Interviewer: The target is a glutathione S-transferase family protein from Alphaproteobacteria, with this sequence: MKLYYSPGACSLASHIALIEGGKDFEAVKVDLSSHETENGDDFYEINPRGYVPAIDTGDCGLITENPAVLTYIAENTGGLPAGEPFYRILEWLGFIGTELHGAYHPLFGEASDEQKQKAKQKLAKNYKLVEDQMNGSEWLVGEGPSVADNYLFVTLTWAENFGIELPDALVQYRERNKQRDAVQKAMKAEGLT

The starting design is an 81-residue minibinder: SDNFTEEERSILFTRSYDVFAKAAEEAKRKGELAYKELKAAWLDALAEELRKIKAEHGLDMSPELKDSFFQMFVALYGQAR

The predicted pose of the binder on its target:
């Protein structure tokens, strides 16, 4: 398996999942400004959309989009539950992708100060919805972390960086994720720590 | 490595990102070749902003933190669609 990633992008969730999964993989850094890989390859020749994550699987070809990449990694590393918990993971991945990650786009791009403040307010409300849904649970699904927790965690690192107001339970949840060995290793490998 | 409070980190991140976003938009208008100069343009503009941040908050950035932030900024800016 070969993961194409960019430091601190949503691909960090997939990088954590691969490290935690314990199978051999290669991580290839992509410079999204030049669309060149660290090996000198044209990333548009690898993924025509030019986005990360992308995973070269060897058996399913190239898989793109964070929810699909995360689901593939979890299935191939034994971290994907059967039955209802599987659908709960998919539900969370969809919500995180649209209502959290998607809501950051004004903060990532060029937007007016007013648009950025509205984005911050929307994110704060959506993180409150996450807290309400978790209802005191330590993890999003089941009794341990899943790839849904990886994706939520990455958005929480953006919240820390951009100064987004978080409920206390999500601040504690972010710190709980930071104590995971796989998270520490992935962030160090990406140069974030 | 760096011991910043959450507020201190956010100050450094947000203000240096704003400088980056302006430099990135200017490079985008000038074309892809100006993109090779983006890090240098950002660091030049960041020096003035860091003087203000240091005066206001006593905060500064190591070369390692600048490199980490730059790579992260490129990734985050590239995710804007």
């Amino acid at each position: 398996m070969k993961l194409y990633y960019s430091p601190g992008a949503c691909s960090l969730a997939s990088h954590i999942a691969l490290i935690e999964g314990g199978k051999d993989f290669e991580a290839v850094k992509v410079d999204l400004s030049s669309h060149e890989t660290e090996n000198g390859d044209d990333f548009y020749e690898i993924n025509p959309r030019g986005y990360v994550p992308a995973i070269d699987t060897g058996d399913c070809g190239l898989i793109t989009e964070n929810p699909a990449v995360l689901t593939y990694i979890a299935e191939n590393t034994g971290g994907l539950p059967a039955g209802e918990p599987f659908y709960r993971i998919l539900e969370w991945l969809g919500f995180i992708g649209t209502e959290l990650h998607g809501a950051y786009h004004p903060l990532f791009g060029e937007a007016s100060d007013e648009q950025k403040q509205k984005a911050k307010q929307k994110l704060a409300k959506n993180y409150k919805l996450v807290e309400d849904q978790m209802n005191g649970s330590e993890w999003l699904v089941g009794e341990g972390p899943s790839v849904a927790d990886n994706y939520l965690f990455v958005t929480l690192t953006w919240a820390e960086n951009f100064g987004i107001e978080l409920p206390d339970a999500l601040v504690q949840y972010r710190e709980r994720n930071k104590q995971r060995d796989a998270v520490q290793k992935a962030m160090k490998a990406e140069g974030l720590t | 490595s760096d011991n910043f409070t959450e507020e201190e980190r956010s100050i450094l991140f947000t203000r240096s990102y704003d400088v980056f976003a302006k430099a990135a938009e200017e490079a985008k208008r000038k074309g892809e070749l100006a993109y090779k100069e983006l890090k240098a343009a950002w660091l030049d503009a960041l020096a003035e902003e860091l003087r203000k941040i240091k005066a206001e908050h006593g905060l500064d950035m190591s070369p390692e933190l600048k490199d980490s932030f730059f790579q992260m900024f490129v990734a985050l800016y590239g995710q804007a669609r």

Where does it sit?

Designer: Binder helix 1 lies against target Phe108 and Phe162, while helix 3 reaches the target's loops around Pro7 and Leu32. All structures and outcomes here are computed, not measured.

Interviewer: Binder Tyr17 touches both phenylalanines and hydrogen-bonds to Phe108's backbone, while Tyr35 in helix 2 touches target Ser33. If I introduce Y17W+Y35Q, does binding go down?

Designer: Yes, predicted binding drops. Trp17 bonds to target Leu107's backbone instead, and Gln35 meets target Asp31. Either edit could be responsible.

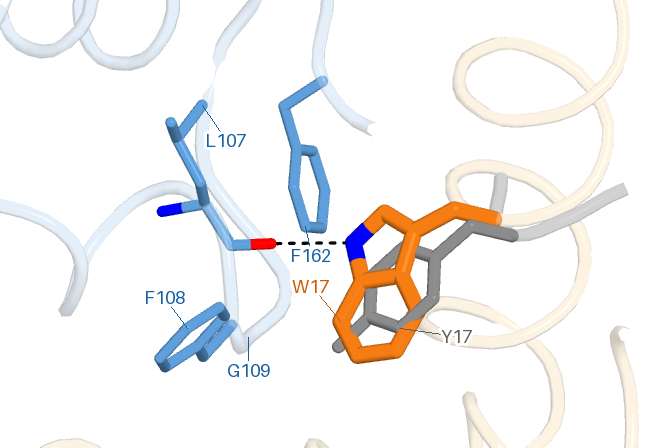
Y17W beside target Leu107, Phe108 and Phe162, with the old side chain gray, the new one orange and target residues blue. Dashes in these pictures mark polar contacts in a single prediction; the text goes by what most predictions agree on, which may be fewer bonds.

Interviewer: Does Y17H alone, at that same aromatic patch, bring stronger binding?

Designer: Yes, stronger binding is predicted, and this becomes the baseline. His17 keeps tyrosine's contacts while the binder shifts, bringing its Ala21 against target Gly109 and Glu110. The smaller ring may permit a better fit.

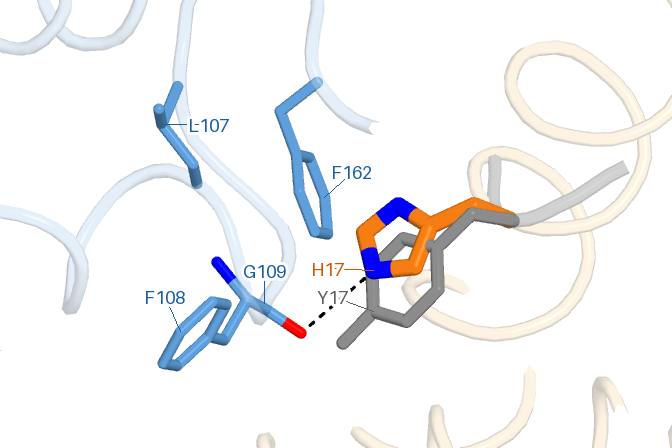
Y17H beside target Phe108, Gly109 and Phe162.

Interviewer: Met72 in helix 3 now grazes target Pro7, Asn161 and Leu192. If the baseline acquires M72Q, which way does binding move?

Designer: Probably nowhere. The prediction is flat, so Met72 stays. Gln72 rests against Leu192, suggesting that either flexible side chain can serve.

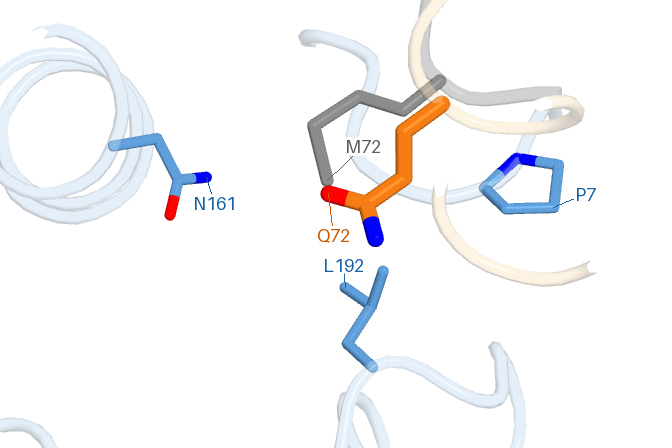
M72Q beside target Pro7, Asn161 and Leu192.

Interviewer: Binder His17 sits on the phenylalanines, and Val74 on target Leu32 and Ser33. Is binding better after H17Y+V74M, or not?

Designer: It's predicted to be far worse, though both positions keep their partners. Restoring tyrosine probably costs something, but methionine's share is unclear.

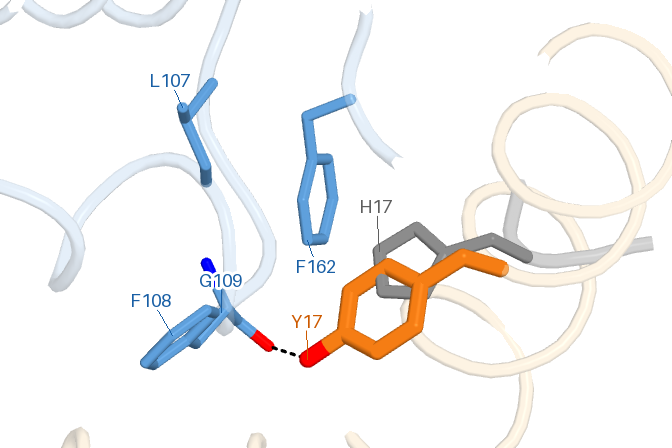
H17Y beside target Phe108 and Phe162.

Interviewer: Binder Glu25 brushes target Glu110, and Ala75 touches target Leu32. If I introduce E25P+A75R, does binding go down?

Designer: Yes, sharply in the prediction, and no reliable placement emerges. Proline could disrupt helix 1, or arginine could crowd helix 3's contact face.

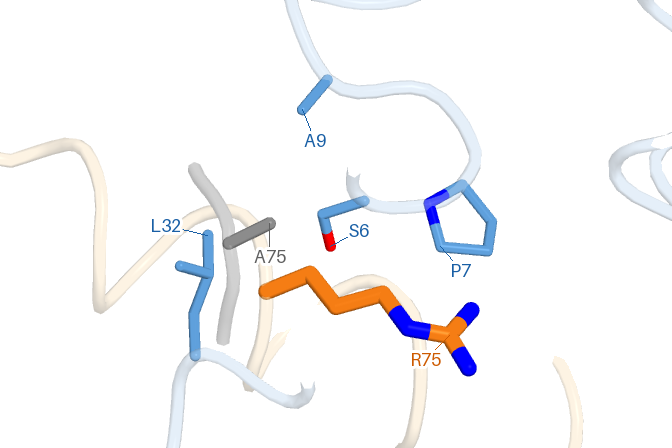
A75R beside target Ser6, Pro7, Ala9 and Leu32.

Interviewer: With binder Tyr35 on target Ser33 and Ala75 on target Leu32, does Y35H+A75W strengthen binding?

Designer: No, modelled binding weakens. His35 retains Ser33, and Trp75 extends to target Ala9, Cys10, His101 and Trp158, but binder Leu76 loses Trp158. The bulky ring may displace its neighbours, though its effect isn't isolated.

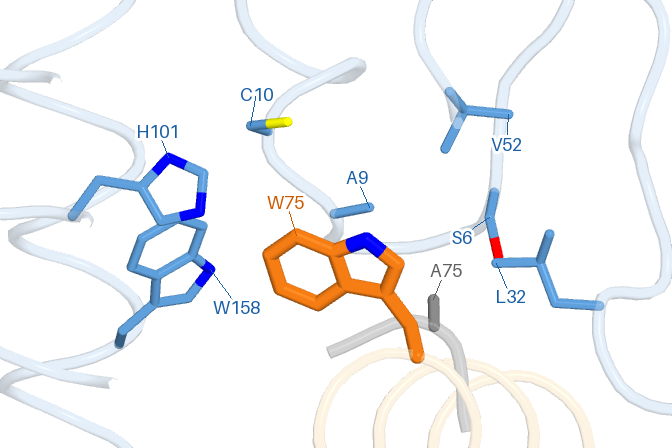
A75W among target Ala9, Cys10, Leu32, His101 and Trp158.

Interviewer: Gln79 in helix 3 lies against target Leu32, Tyr51 and Val52, hydrogen-bonding to Val52's backbone. Which direction would Q79I move binding?

Designer: Steeply downward, the prediction says. Ile79 contacts target His101 and Phe108 instead. Its side chain cannot hydrogen-bond, which likely removes an anchor.

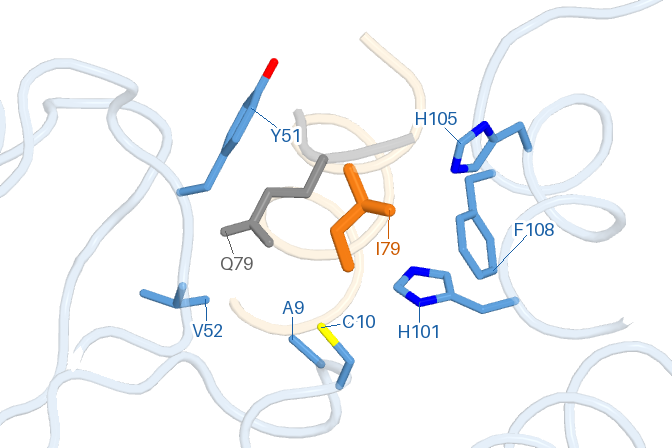
Q79I among target Tyr51, Val52, His101 and Phe108.

Interviewer: Binder Glu25 skims target Glu110, and the terminal Arg81 leans on target Tyr51. Is binding better after E25Q+R81Q?

Designer: No, it's computed to be worse. Gln25 touches Glu110, and Gln81's backbone bonds to Tyr51. Those contacts don't explain the decline.

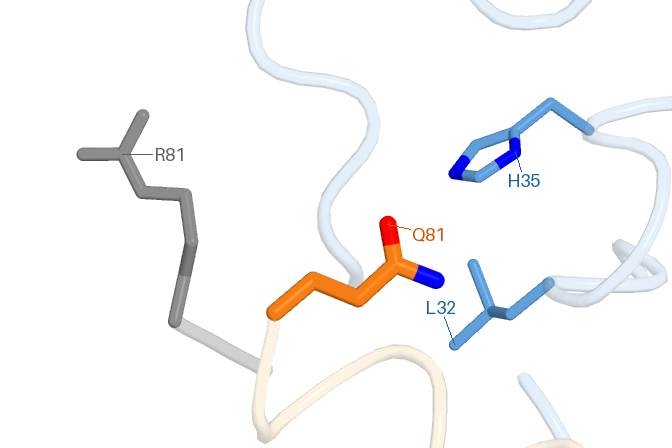
R81Q near target Leu32 and His35, with the old binder laid onto the new pose.

Interviewer: In helix 1, Asp18 forms a salt bridge with target Lys116, and Ala21 meets target Gly109 and Glu110. If I introduce D18F+A21S, does binding fall?

Designer: Yes, a large fall is predicted. Neither new residue holds a steady contact. Losing the charge pair, alanine's close fit, or both could account for it.

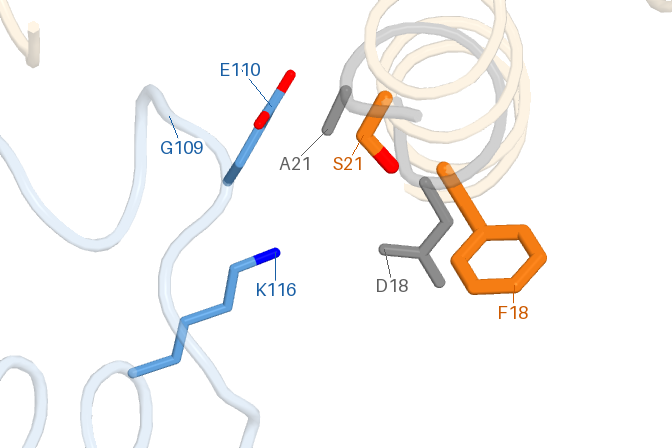
D18F+A21S beside target Gly109, Glu110 and Lys116.

Interviewer: Binder Phe13 rests on target Asn161 and Phe162. Does F13H give stronger binding than the baseline?

Designer: No, predicted binding is much weaker, and the binder's position becomes uncertain. This spot probably needs a more hydrophobic ring than histidine's.

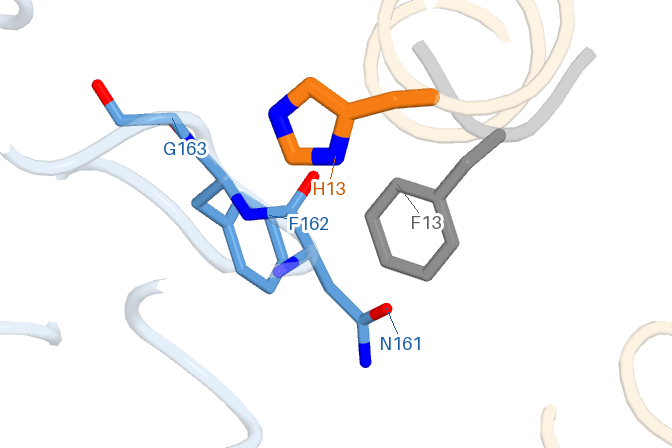
F13H near target Asn161, Phe162 and Gly163, with the variant laid onto the earlier design's pose.

Interviewer: Binder Gln71 touches target Pro7 and hydrogen-bonds to target Asp31, while Gln79 holds target Val52's backbone. Where would Q71D+Q79N take binding?

Designer: Upward, by prediction, and both edits join the baseline. Asp71 keeps Pro7 and forms a salt bridge with target Lys29. Asn79 preserves glutamine's contacts with a shorter amide. The charge pair plausibly helps, but neither edit can be credited alone.

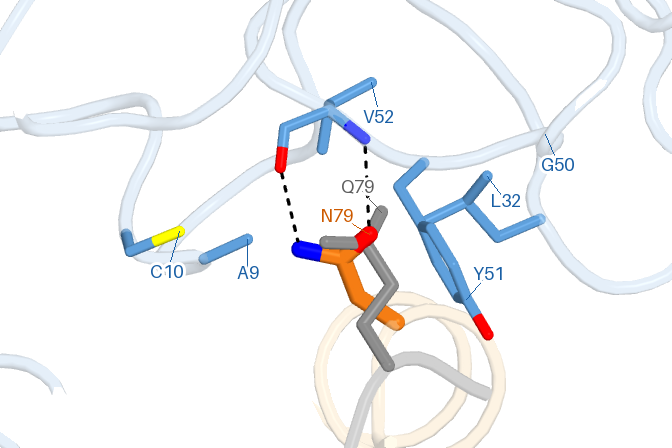
Q79N beside target Leu32, Tyr51 and Val52.

Interviewer: Binder Thr14 touches target Phe162, and Ala21 still meets target Gly109 and Glu110. Is binding better after T14W+A21K, or not?

Designer: It's expected to be far worse, with no dependable bound arrangement. Either larger side chain might push helix 1 away.

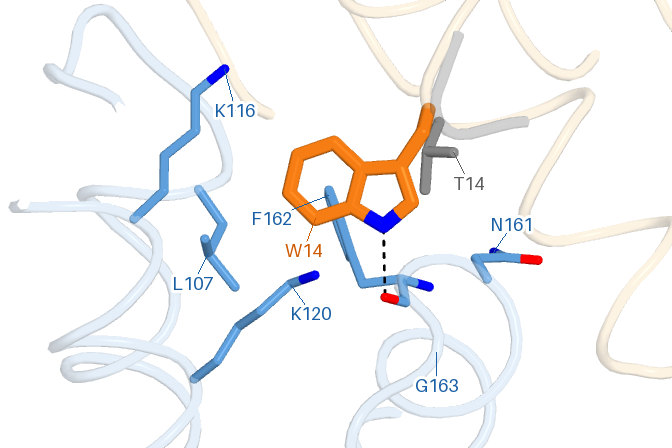
T14W among target Leu107, Lys116, Lys120 and Phe162.

Interviewer: If I introduce only T14L at that Phe162 contact, does binding go down?

Designer: Yes, it drops in the model. Leu14 still touches Phe162, but binder Glu6 loses its salt bridge to target Arg174, and binder Arg9 its bond to target Asn161. Extra bulk may nudge the helix.

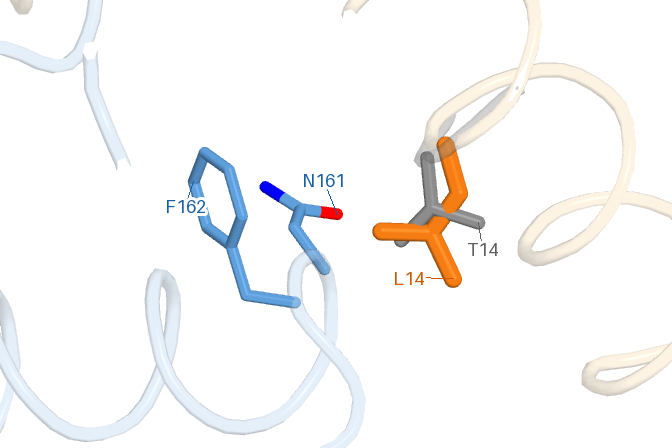
T14L beside target Asn161 and Phe162.

Interviewer: Lys22 in helix 1 only grazes target Glu110. Does K22N bring stronger binding?

Designer: No, computed binding weakens. Asn22 has no lasting target contact. Lysine's positive charge may attract Glu110 even without close packing.

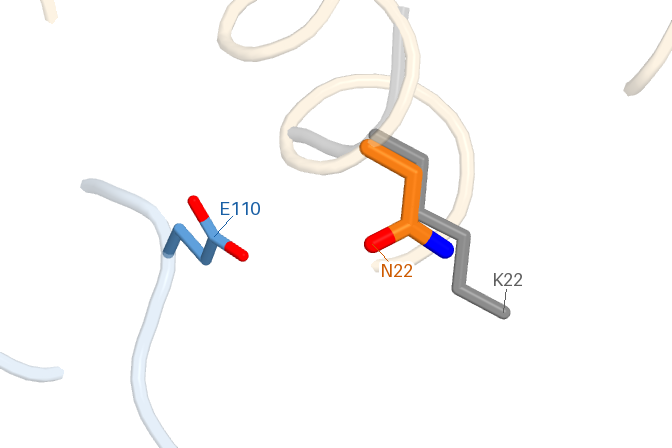
K22N near target Glu110.

Interviewer: Binder Glu6 pairs with target Arg174 but also lies against the negative target Glu160. Glu37 in helix 2 has no steady target partner. Which way would E6S+E37A move binding?

Designer: Upward in the prediction, making this variant the baseline. Ser6 hydrogen-bonds to Glu160, while Ala37 stays clear of the target. Replacing repulsion with a hydrogen bond is a likely reason, though E37A may contribute.

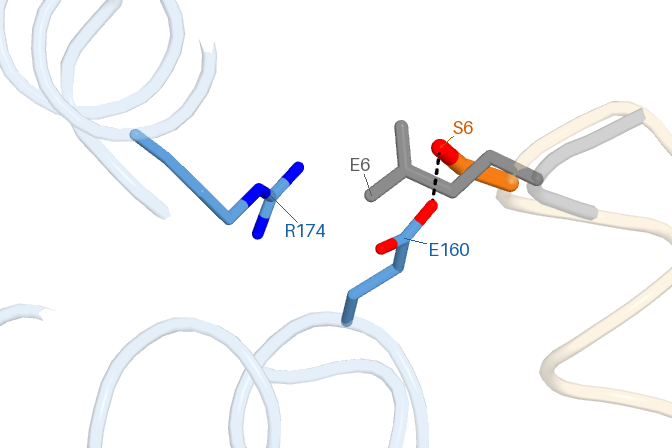
E6S beside target Glu160 and Arg174.

Interviewer: Binder Ser10 bonds to the backbone of target Asn161 and Gly163, and Ser68 to that of target Gly191. Is binding better after S10L+S68N?

Designer: No, it's predicted to be much worse. Leu10 merely rests on Gly163, and Asn68 hardly reaches Gly191. Those hydrogen bonds are gone, suggesting that small hydroxyl groups suit such close approaches.

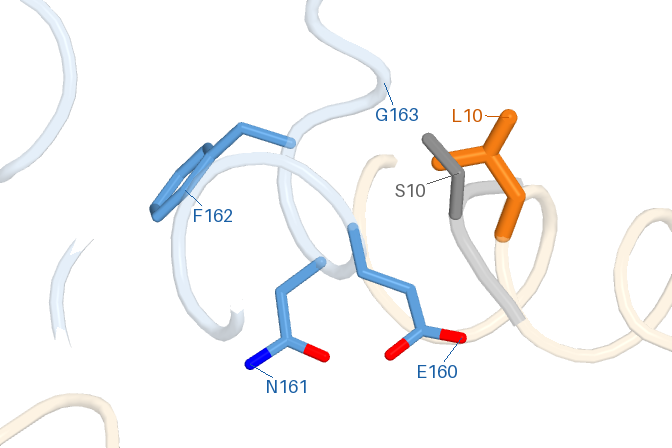
S10L beside target Asn161 and Gly163.

Interviewer: Binder Ser68 holds that Gly191 bond, and Tyr77 lies against target Gly109. If I introduce S68E+Y77E, does binding go down?

Designer: Yes, predicted binding falls steeply, leaving no trustworthy pose. Losing serine's bond, losing tyrosine's packing or adding negative charge could each matter.

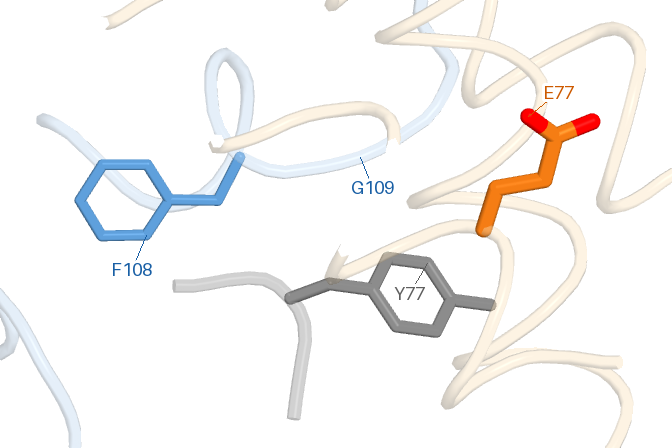
Y77E near target Phe108 and Gly109, with the variant laid onto the earlier design's pose.

Interviewer: Which design comes out best overall?

Designer: The one carrying E6S+Y17H+E37A+Q71D+Q79N, which is predicted to bind far better than the start, with a confidently modelled interface. Its sequence is: SDNFTSEERSILFTRSHDVFAKAAEEAKRKGELAYKALKAAWLDALAEELRKIKAEHGLDMSPELKDSFFDMFVALYGNAR

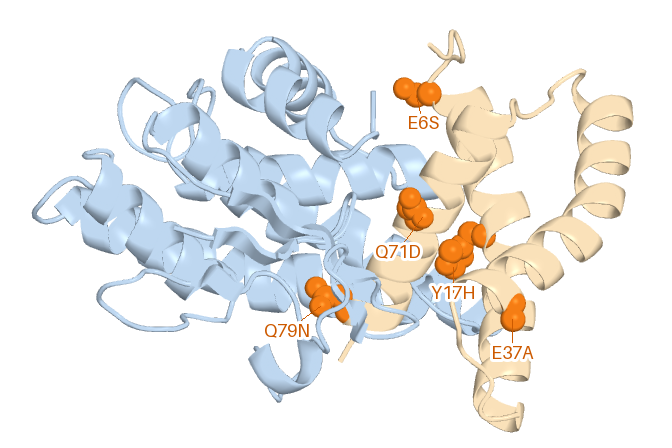
The final complex, with the target pale blue, the binder pale orange and side chains that differ from the start as orange spheres.

Interviewer: So what does this target want from a binder?

Designer: On helix 1, the predictions favor hydrophobic Phe13 against target Phe162 and compact, hydrogen-bonding His17 at target Phe108. They prefer small residues at 6, 10, 14 and 21, with Asp18 and Lys22 facing opposite charges on the target.

On helix 3, they favor Ser68 and an amide at 79 for backbone hydrogen bonds, an acid at 71 facing target Lys29, and alanine at 75. Leu76 covers the target's aromatic patch, and Tyr77 lies on target Gly109. Many of these preferences rest on paired edits, and Leu76's role on contacts alone.

They argue against bulk at 14 or 75, a polar ring at 13, a side chain that cannot hydrogen-bond at 79 and, more tentatively, an acid beside target Glu160.